Target, a DUF4412 domain-containing protein from Bacteroidales (possibly one domain of it): MKKILTMLFALLFAFTMQAQNIKLTLNNGQTVSGNTKSLFMYDNGSEIRVKDKKNGEHKDYKSSEIKEVKYFDEKGKEWITFVPLMAQKTMPSVWVKSPKPYKEPVFMIPLYEGKRATAYMHPITTQTNTKNLQITGGGCIYYFKVKGEDVARAFWMSSAIGVKAMLKIVFKDFPEMKPIIKELDTDKFYEDPTMLIKKFDEAK
Binder, the 78-residue minibinder that serves as the first parent sequence: MSALDRFLSEFRRFRKKNSGSKSDRIEREVIRFKNNKDLSPESRRIILLRIYFALFFFSGNKELFSLIFELMRAYRRR

Predicted complex (target, then binder):
């Protein structure tokens, strides 16, 4: 009963969210200013529907044609930016050590831009399109994209267990990370997983 | 009254109405945010983002979202 009501509220909230002012920068350099009721953070983030400020027309933009999306609050202040990037579909595991990427770029929030890699947050409110994630509430997957690589690597999901064992698999290609992961303060890591990407920067 | 004090007060009201494992997880994030005075503005924004997305399924509380946005702006790196 309570879980069904929570799921219904989440669907109503997602469907009835107030339009937010945005600015798209497209890969071709064009910009689109408008508003959207689409919360692409609810699904895999492959499209965003925008009401164009210039002509009032609605148009769907694919993640593959967008360079970035900036969201603005009611006072015209920017509060969050999403960028699309190719990313691993799932967390690495002993069974799938190099997960295949999504077919389309996925919108993510840049958290830390380092010399070796950029860290991102991917909100996973509807990513699996399963009732369990929608019912259990929101979560996040953290990604890092190494300079020169095409696909961002997933390195932490907030609901995962066995954090050090998982991180050894994630950083298998970077042996310098092995002692860092061994001595990792997991409480500080849970507070801010980008600390590990900052250590990744410093390890080389 | 500061934006942080208003957020904490409104979150307390939210907690009274909402119990369970999801709400407990959000409270742990709020405690991390409240108690760790040495967090960088960057880290504070990251915690607030987690709180925002976790609160999505409890949505209907515009005051909590507005206060989160205000706090995130205060911690934006310049």
């Amino acid at each position: 009963m309570k879980k069904i009501l929570t799921m219904l509220f989440a669907l109503l909230f997602a469907f009835t969210m107030q339009a937010q002012n945005i600015k798209l920068t497209l890969n071709n350099g064009q910009t689109v200013s408008g508003n959207t009721k689409s919360l692409f953070m609810y699904d895999n983030g492959s499209e965003i529907r925008v009401k164009d400020k210039k002509n009032g027309e609605h148009k769907d933009y694919k993640s593959s044609e967008i360079k970035e999306v900036k969201y603005f609050d009611e006072k015209g202040k920017e509060w969050i930016t999403f960028v699309p990037l190719m990313a691993q579909k799932t967390m690495p595991s002993v069974w799938v050590k190099s997960p295949k990427p999504y077919k389309e770029p996925v919108f993510m929030i840049p958290l830390y831009e380092g010399k070796r890699a950029t860290a991102y947050m991917h909100p996973i409110t509807t990513q699996t399109n399963t009732k369990n994630l929608q019912i259990t509430g929101g979560g996040c997957i953290y990604y890092f994209k190494v300079k020169g690589e095409d696909v961002a690597r997933a390195f932490w999901m907030s609901s995962a267990i066995g954090v050090k064992a998982m991180l050894k698999i994630v950083f298998k290609d970077f042996p310098e990370m092995k002692p860092i992961i061994k001595e990792l303060d997991t409480d500080k890591f849970y507070e801010d997983p980008t600390m590990l990407i900052k250590k990744f920067d410093e390890a080389k | 009254m500061s934006a942080l004090d208003r957020f904490l007060s409104e979150f307390r009201r939210f907690r009274k109405k909402n119990s369970g494992s999801k709400s407990d997880r959000i409270e742990r994030e709020v405690i991390r945010f409240k108690n760790n005075k040495d967090l960088s503005p960057e880290s504070r924004r990251i915690i607030l983002l987690r709180i925002y997305f976790a609160l999505f399924f409890f949505s209907g509380n515009k005051e909590l979202f507005s206060l989160i946005f205000e706090l995130m702006r205060a911690y934006r790196r310049r």

The site on the target has three characters. Strand residues W79, I80, I109, L111 and M121 offer a greasy surface. A nearby loop is rich in charge, with D73, E74, K75, K77 and E78. Elsewhere, E191 and D192 add acidic groups, and G137 and G138 form a bare loop. The binder meets this site mostly through its helices 3 and 4.

Everything here, structures and binding changes alike, is computed by a model that scores predicted interfaces; nothing was measured. Each step tests one mutation on the current parent sequence, which is replaced only when a mutation improves on it.

## Step 1: F53D

Residue 53 of the binder lies in helix 3. What happens when its phenylalanine becomes aspartate?

Result: Computed binding goes down sharply, and the parent sequence stays. F53 rests against the target's I109, M121 and P123. With D53 the model finds no placement it trusts, so no new contacts can be read. A likely reason is that a small, negatively charged group is a poor partner for a greasy surface.

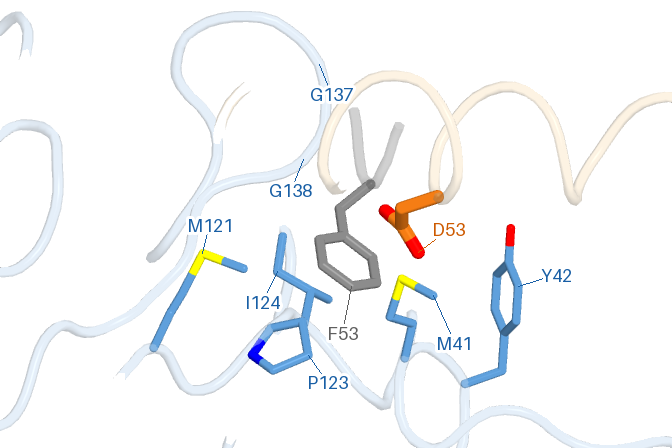
Close-up of F53D, with the old side chain in gray, the new one in orange and target residues, including M121 and P123, in blue. Only one of the repeated predictions is pictured each time, with dashes for its possible hydrogen bonds; the discussion ignores those that don't recur across predictions.

## Step 2: F53H

The same position now receives histidine, which keeps a ring but is more polar. Does the ring suffice?

Result: No; the mutation is predicted to destabilize the complex, though less severely than aspartate did. The parent sequence keeps F53 and its contacts with I109, M121 and P123. H53 again leaves the model without a reliable pose. Probably the ring's polarity suits these neighbors badly.

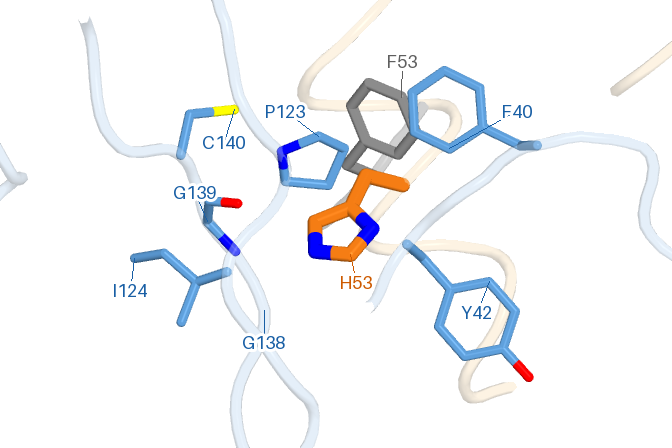
Close-up of F53H, with target residues including F40, P123 and G138.

## Step 3: F65W

Residue 65 is in helix 4. Does exchanging phenylalanine for the larger tryptophan matter?

Result: Computed binding hardly moves, so the parent sequence is kept. F65 has no steady contact with the target, whereas W65 reaches Q18. The binder also shifts in its predicted pose, and its R73 no longer lies against the target's K77. The gain and the loss may roughly cancel.

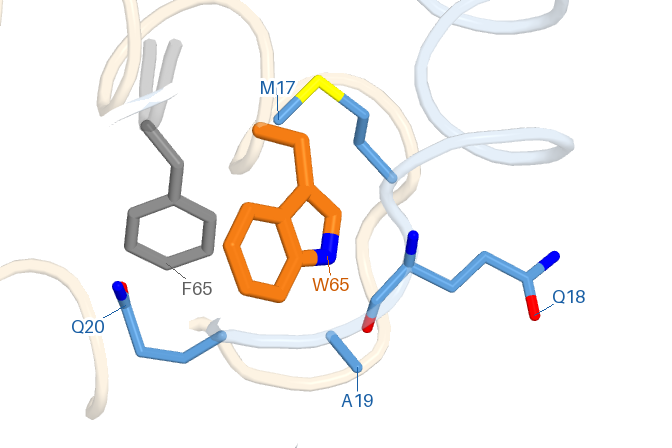
Close-up of F65W, the old binder laid onto the new pose, with target residues M17, Q18, A19 and Q20.

## Step 4: R73D

Also in helix 4, residue 73 changes from arginine to aspartate, reversing its charge. Which sign fits better here?

Result: Computed binding goes up by a large margin, and R73D joins the parent sequence. The old arginine forms a salt bridge with the target's D73 but sits near the like-charged K75 and also touches K77. The binder's new D73 pairs with K77 instead. Elsewhere, Y52 gains a hydrogen bond to Q20 and F56 reaches M41, while the binder's R77 comes close to the like-charged K77. Swapping a mixed charge environment for a clean opposite-charge pair is a plausible cause.

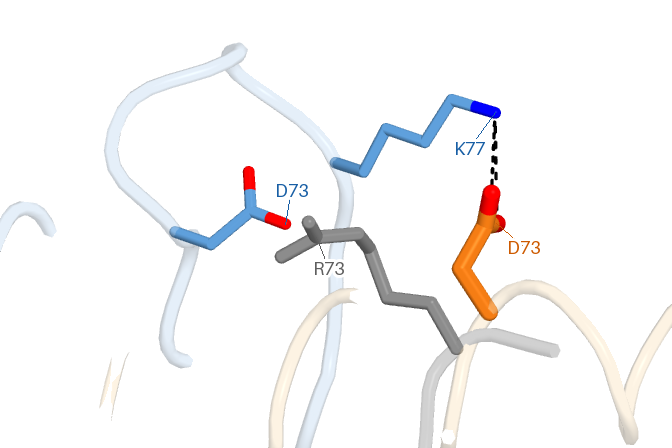
Close-up of R73D, with target residues D73 and K77.

## Step 5: L55F

Residue 55 belongs to helix 3. Can leucine give way to the bulkier phenylalanine?

Result: The complex is predicted to be strongly destabilized, and the parent sequence stands. L55 has no steady contact with the target, and the mutant yields no dependable pose. The contacts therefore don't explain the drop; the larger ring may disturb packing within the binder itself.

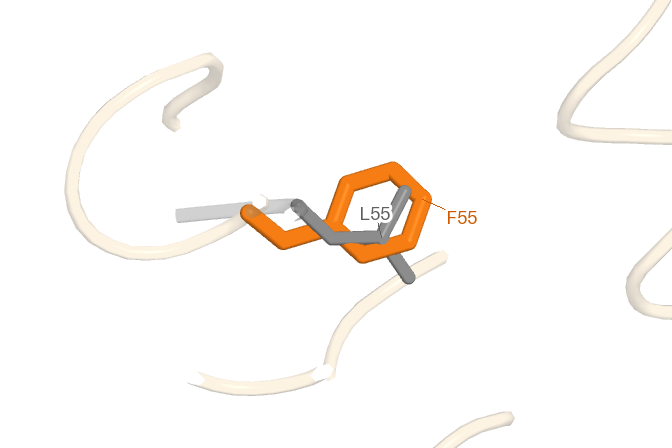
Close-up of L55F, where no target residue is close enough to be drawn.

## Step 6: M72N

Residue 72, in helix 4, neighbors the position changed in step 4. What does trading methionine for the shorter, polar asparagine do?

Result: Computed binding goes up plainly, and the parent sequence now carries both R73D and M72N. Methionine and asparagine alike lie against the target's W79. Around them, R45 gains a hydrogen bond to the backbone of W79, Y52 touches I80, and I68 touches W79. In exchange, F53 and F56 lose M41, and F57 loses T126. The benefit may come from this firmer grip around W79 rather than from N72 alone.

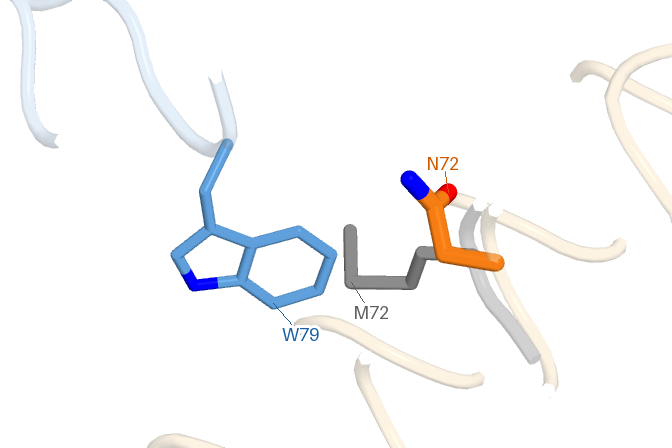
Close-up of M72N, with target residue W79.

## Step 7: F56K

Residue 56 sits in helix 3. Is its aromatic ring needed, or will lysine do?

Result: Lysine does about as well by the model's reckoning, and the parent sequence remains as it was. Both side chains rest against the target's L39. Lysine's long carbon chain can probably cover that leucine much as the ring does.

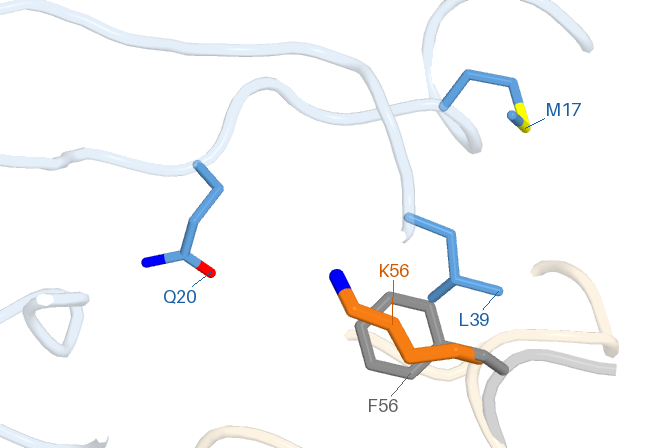
Close-up of F56K, with target residues M17, Q20 and L39.

## Step 8: S21R

In helix 2, serine 21 is replaced by arginine. Does a long, positive side chain find something to hold?

Result: Computed binding is essentially unchanged, so the parent sequence carries on. Neither S21 nor R21 makes a steady contact with the target, which fits the flat outcome.

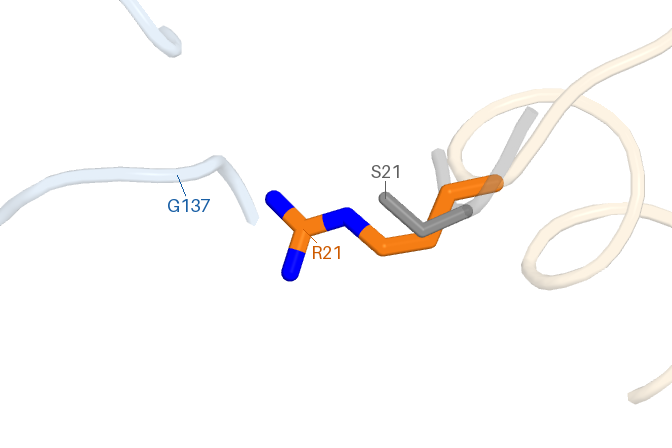
Close-up of S21R, with target residue G137.

## Step 9: F14Y

Residue 14 is in helix 1. The mutation to tyrosine adds a single hydroxyl group to the ring. Can so small a change count?

Result: It counts heavily: computed binding falls far below that of the parent sequence, which is retained. Yet neither side chain has a steady contact with the target, so the interface offers no explanation. One possibility is that the hydroxyl is unwelcome in greasy packing inside the binder.

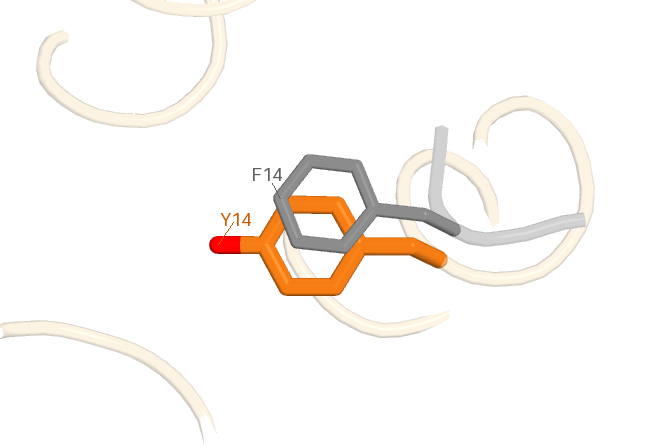
Close-up of F14Y, where no target residue is close enough to be drawn.

## Step 10: S66K

Serine 66, in helix 4, becomes lysine. Is a longer, positively charged side chain an advantage here?

Result: Neither advantage nor harm is predicted, and the parent sequence is not replaced. S66 makes a hydrogen bond to the target's E74; K66 lies against the same residue, without a clear salt bridge in the model. One contact with E74 seems to stand in for the other.

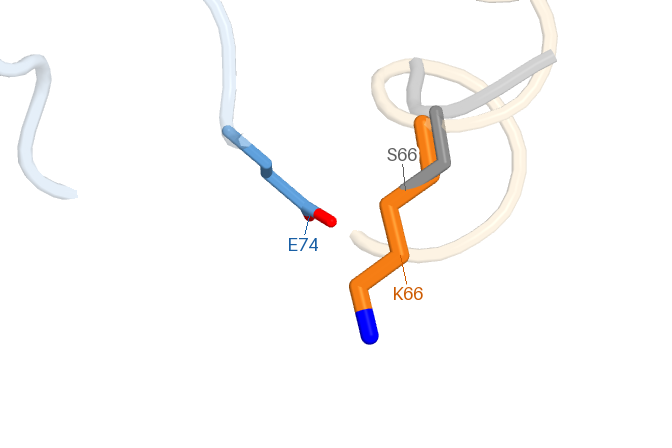
Close-up of S66K, with target residue E74.

## Step 11: L49F

Residue 49 lies in helix 3. Does more greasy surface, phenylalanine for leucine, help?

Result: The mutation is predicted to destabilize the complex, and the parent sequence holds its place. L49 touches W79, I80 and M121; F49 keeps all three and adds I109. The pose shifts, however. R50 now meets M121, while Y52 and F56 meet F40, but Y52 loses its hydrogen bond to Q20. The extra bulk may push the binder out of a better fit, so added contacts alone don't ensure a gain.

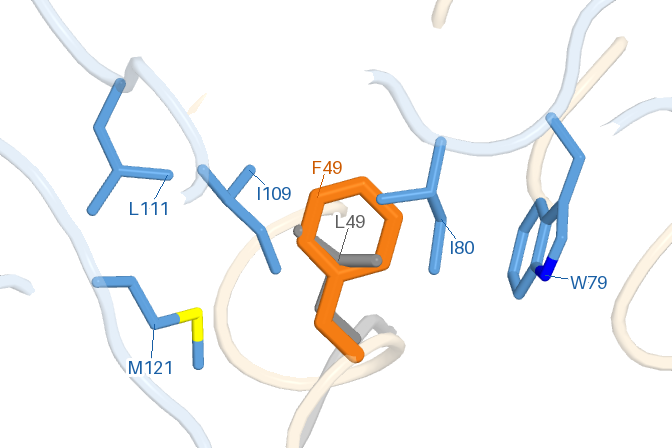
Close-up of L49F, with target residues including W79, I80, I109 and M121.

## Step 12: I47N

Still in helix 3, isoleucine 47 is exchanged for asparagine. How much does a greasy side chain matter here?

Result: A great deal, it appears, since computed binding drops steeply and the parent sequence is kept. Either residue only grazes the target's E191. As the pose shifts, E42 forms a salt bridge with K198, L48 reaches W79, and R50 bonds to the backbone of Y190, while F57 leaves G137. These mixed changes don't account for the size of the loss; I47 may matter more to the binder's own packing.

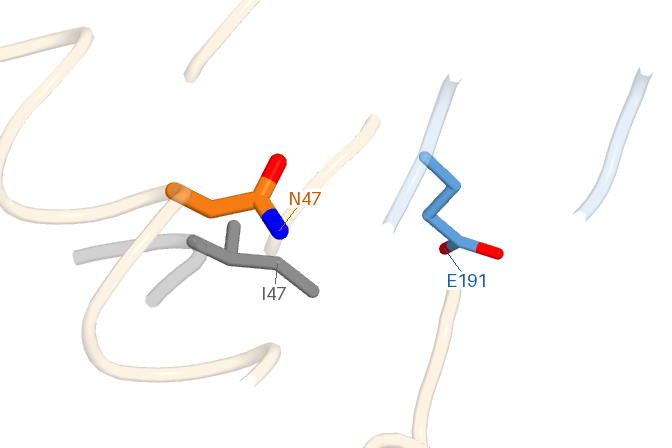
Close-up of I47N, with target residue E191.

## Step 13: S43H

Serine 43, at helix 3, is replaced by the much larger histidine. Is there room for it?

Result: Computed binding goes down sharply, leaving the parent sequence in place. S43 both touches the target's D192 and hydrogen-bonds to it. H43 touches E191 and D192 but loses that hydrogen bond, and N36 and L39 both lose their contacts with E191. Probably the larger ring crowds a spot that suits a small side chain.

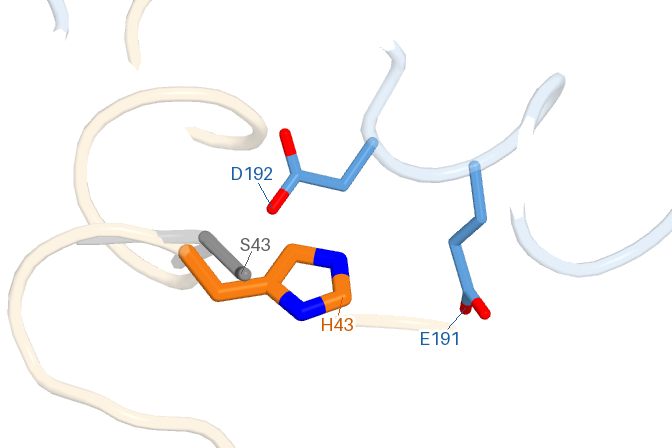
Close-up of S43H, with target residues E191 and D192.

## Step 14: F53L

Position 53 returns, this time with leucine, which is greasy but smaller and not aromatic. Is greasiness enough?

Result: Not according to the model, which predicts a plainly weaker complex; F53 stays in the parent sequence. There it touches L39, I80, I109, M121 and P123. L53 keeps only P123 and adds F40, while F57 gains T125. Leucine is likely too small to cover the same surface.

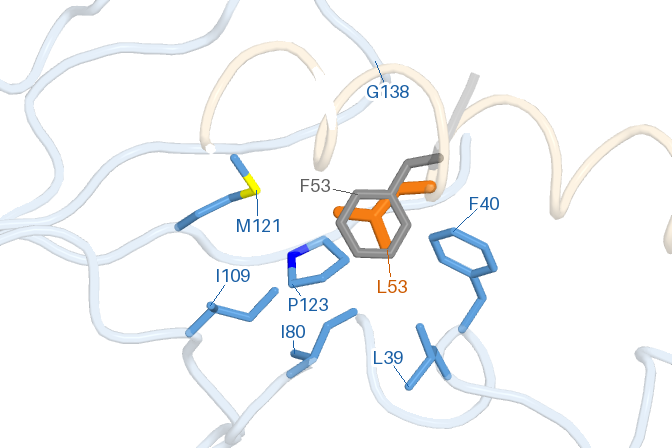
Close-up of F53L, with target residues including L39, I80, I109, M121 and P123.

## Step 15: R45E

Arginine 45, in helix 3, becomes glutamate, again a reversal of charge. Does this position tolerate it?

Result: The complex is predicted to be strongly destabilized, and the parent sequence is unchanged. R45 hydrogen-bonds to the backbone of W79, whereas E45 has no steady contact. The pose shifts too, with L39 losing E191 and F57 losing G137. The shorter, oppositely charged side chain probably cannot replace arginine's bond.

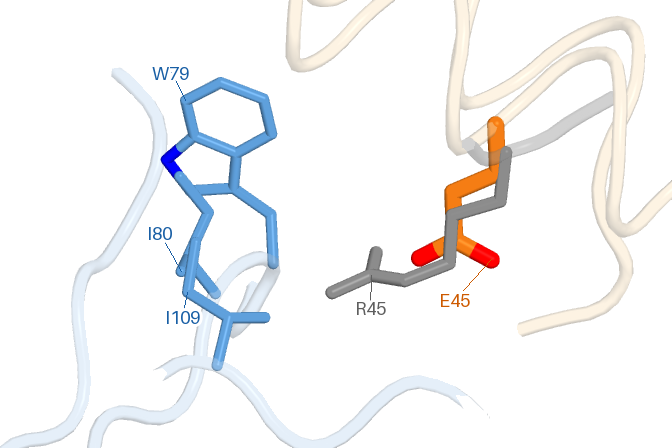
Close-up of R45E, with target residues W79, I80 and I109.

## Step 16: I46W

Isoleucine 46, in helix 3, gives way to tryptophan. Does a large aromatic ring improve on it?

Result: Computed binding goes down by a wide margin, and the parent sequence remains. Both side chains touch L111. With W46, E42 pairs with K198 but sits near the like-charged D192, and R76 bonds to the backbone of E78. R45 loses its bond to the backbone of W79, and F57 loses G137. The ring's bulk may be what disturbs these neighbors.

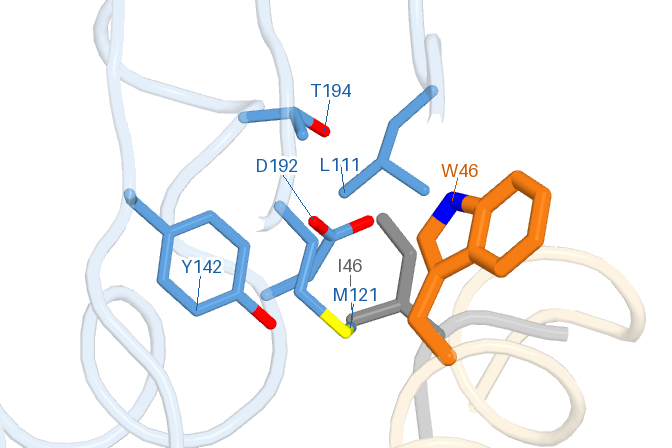
Close-up of I46W, with target residues including L111, M121 and Y142.

## The final design and its lessons

The best design differs from the starting one by M72N and R73D, and its computed binding is far higher: MSALDRFLSEFRRFRKKNSGSKSDRIEREVIRFKNNKDLSPESRRIILLRIYFALFFFSGNKELFSLIFELNDAYRRR

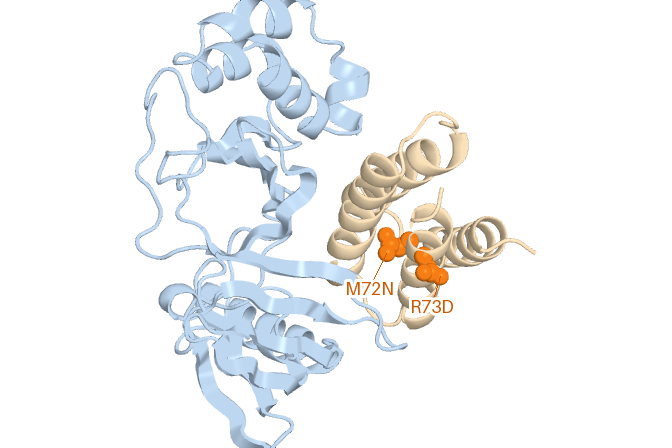
The whole final complex, with the target in pale blue, the binder in pale orange and the side chains that differ from the start as orange spheres.

The predictions favor a binder whose helix 3 covers the target's greasy strands with side chains of the right size. Position 53 wants phenylalanine: aspartate, histidine and leucine all score worse. Positions 49 and 46 favor leucine and isoleucine over the larger rings tried. Arginine at 45, bonding to the backbone of W79, and a small serine at 43, beside D192, are also favored.

In helix 4, an acidic residue at 73 suits the target's K77, and asparagine at 72 is preferred to methionine beside W79, though neighboring contacts changed as well. Positions 56 and 66 accept lysine at no predicted cost, and 21 and 65 also tolerate the changes tried.

What to avoid is extra bulk where the fit is already close, and charge or polarity facing the greasy strands at 53. Care is also due at 14, 47 and 55: they barely meet the target or don't meet it at all, yet the mutations tried there carry large predicted losses.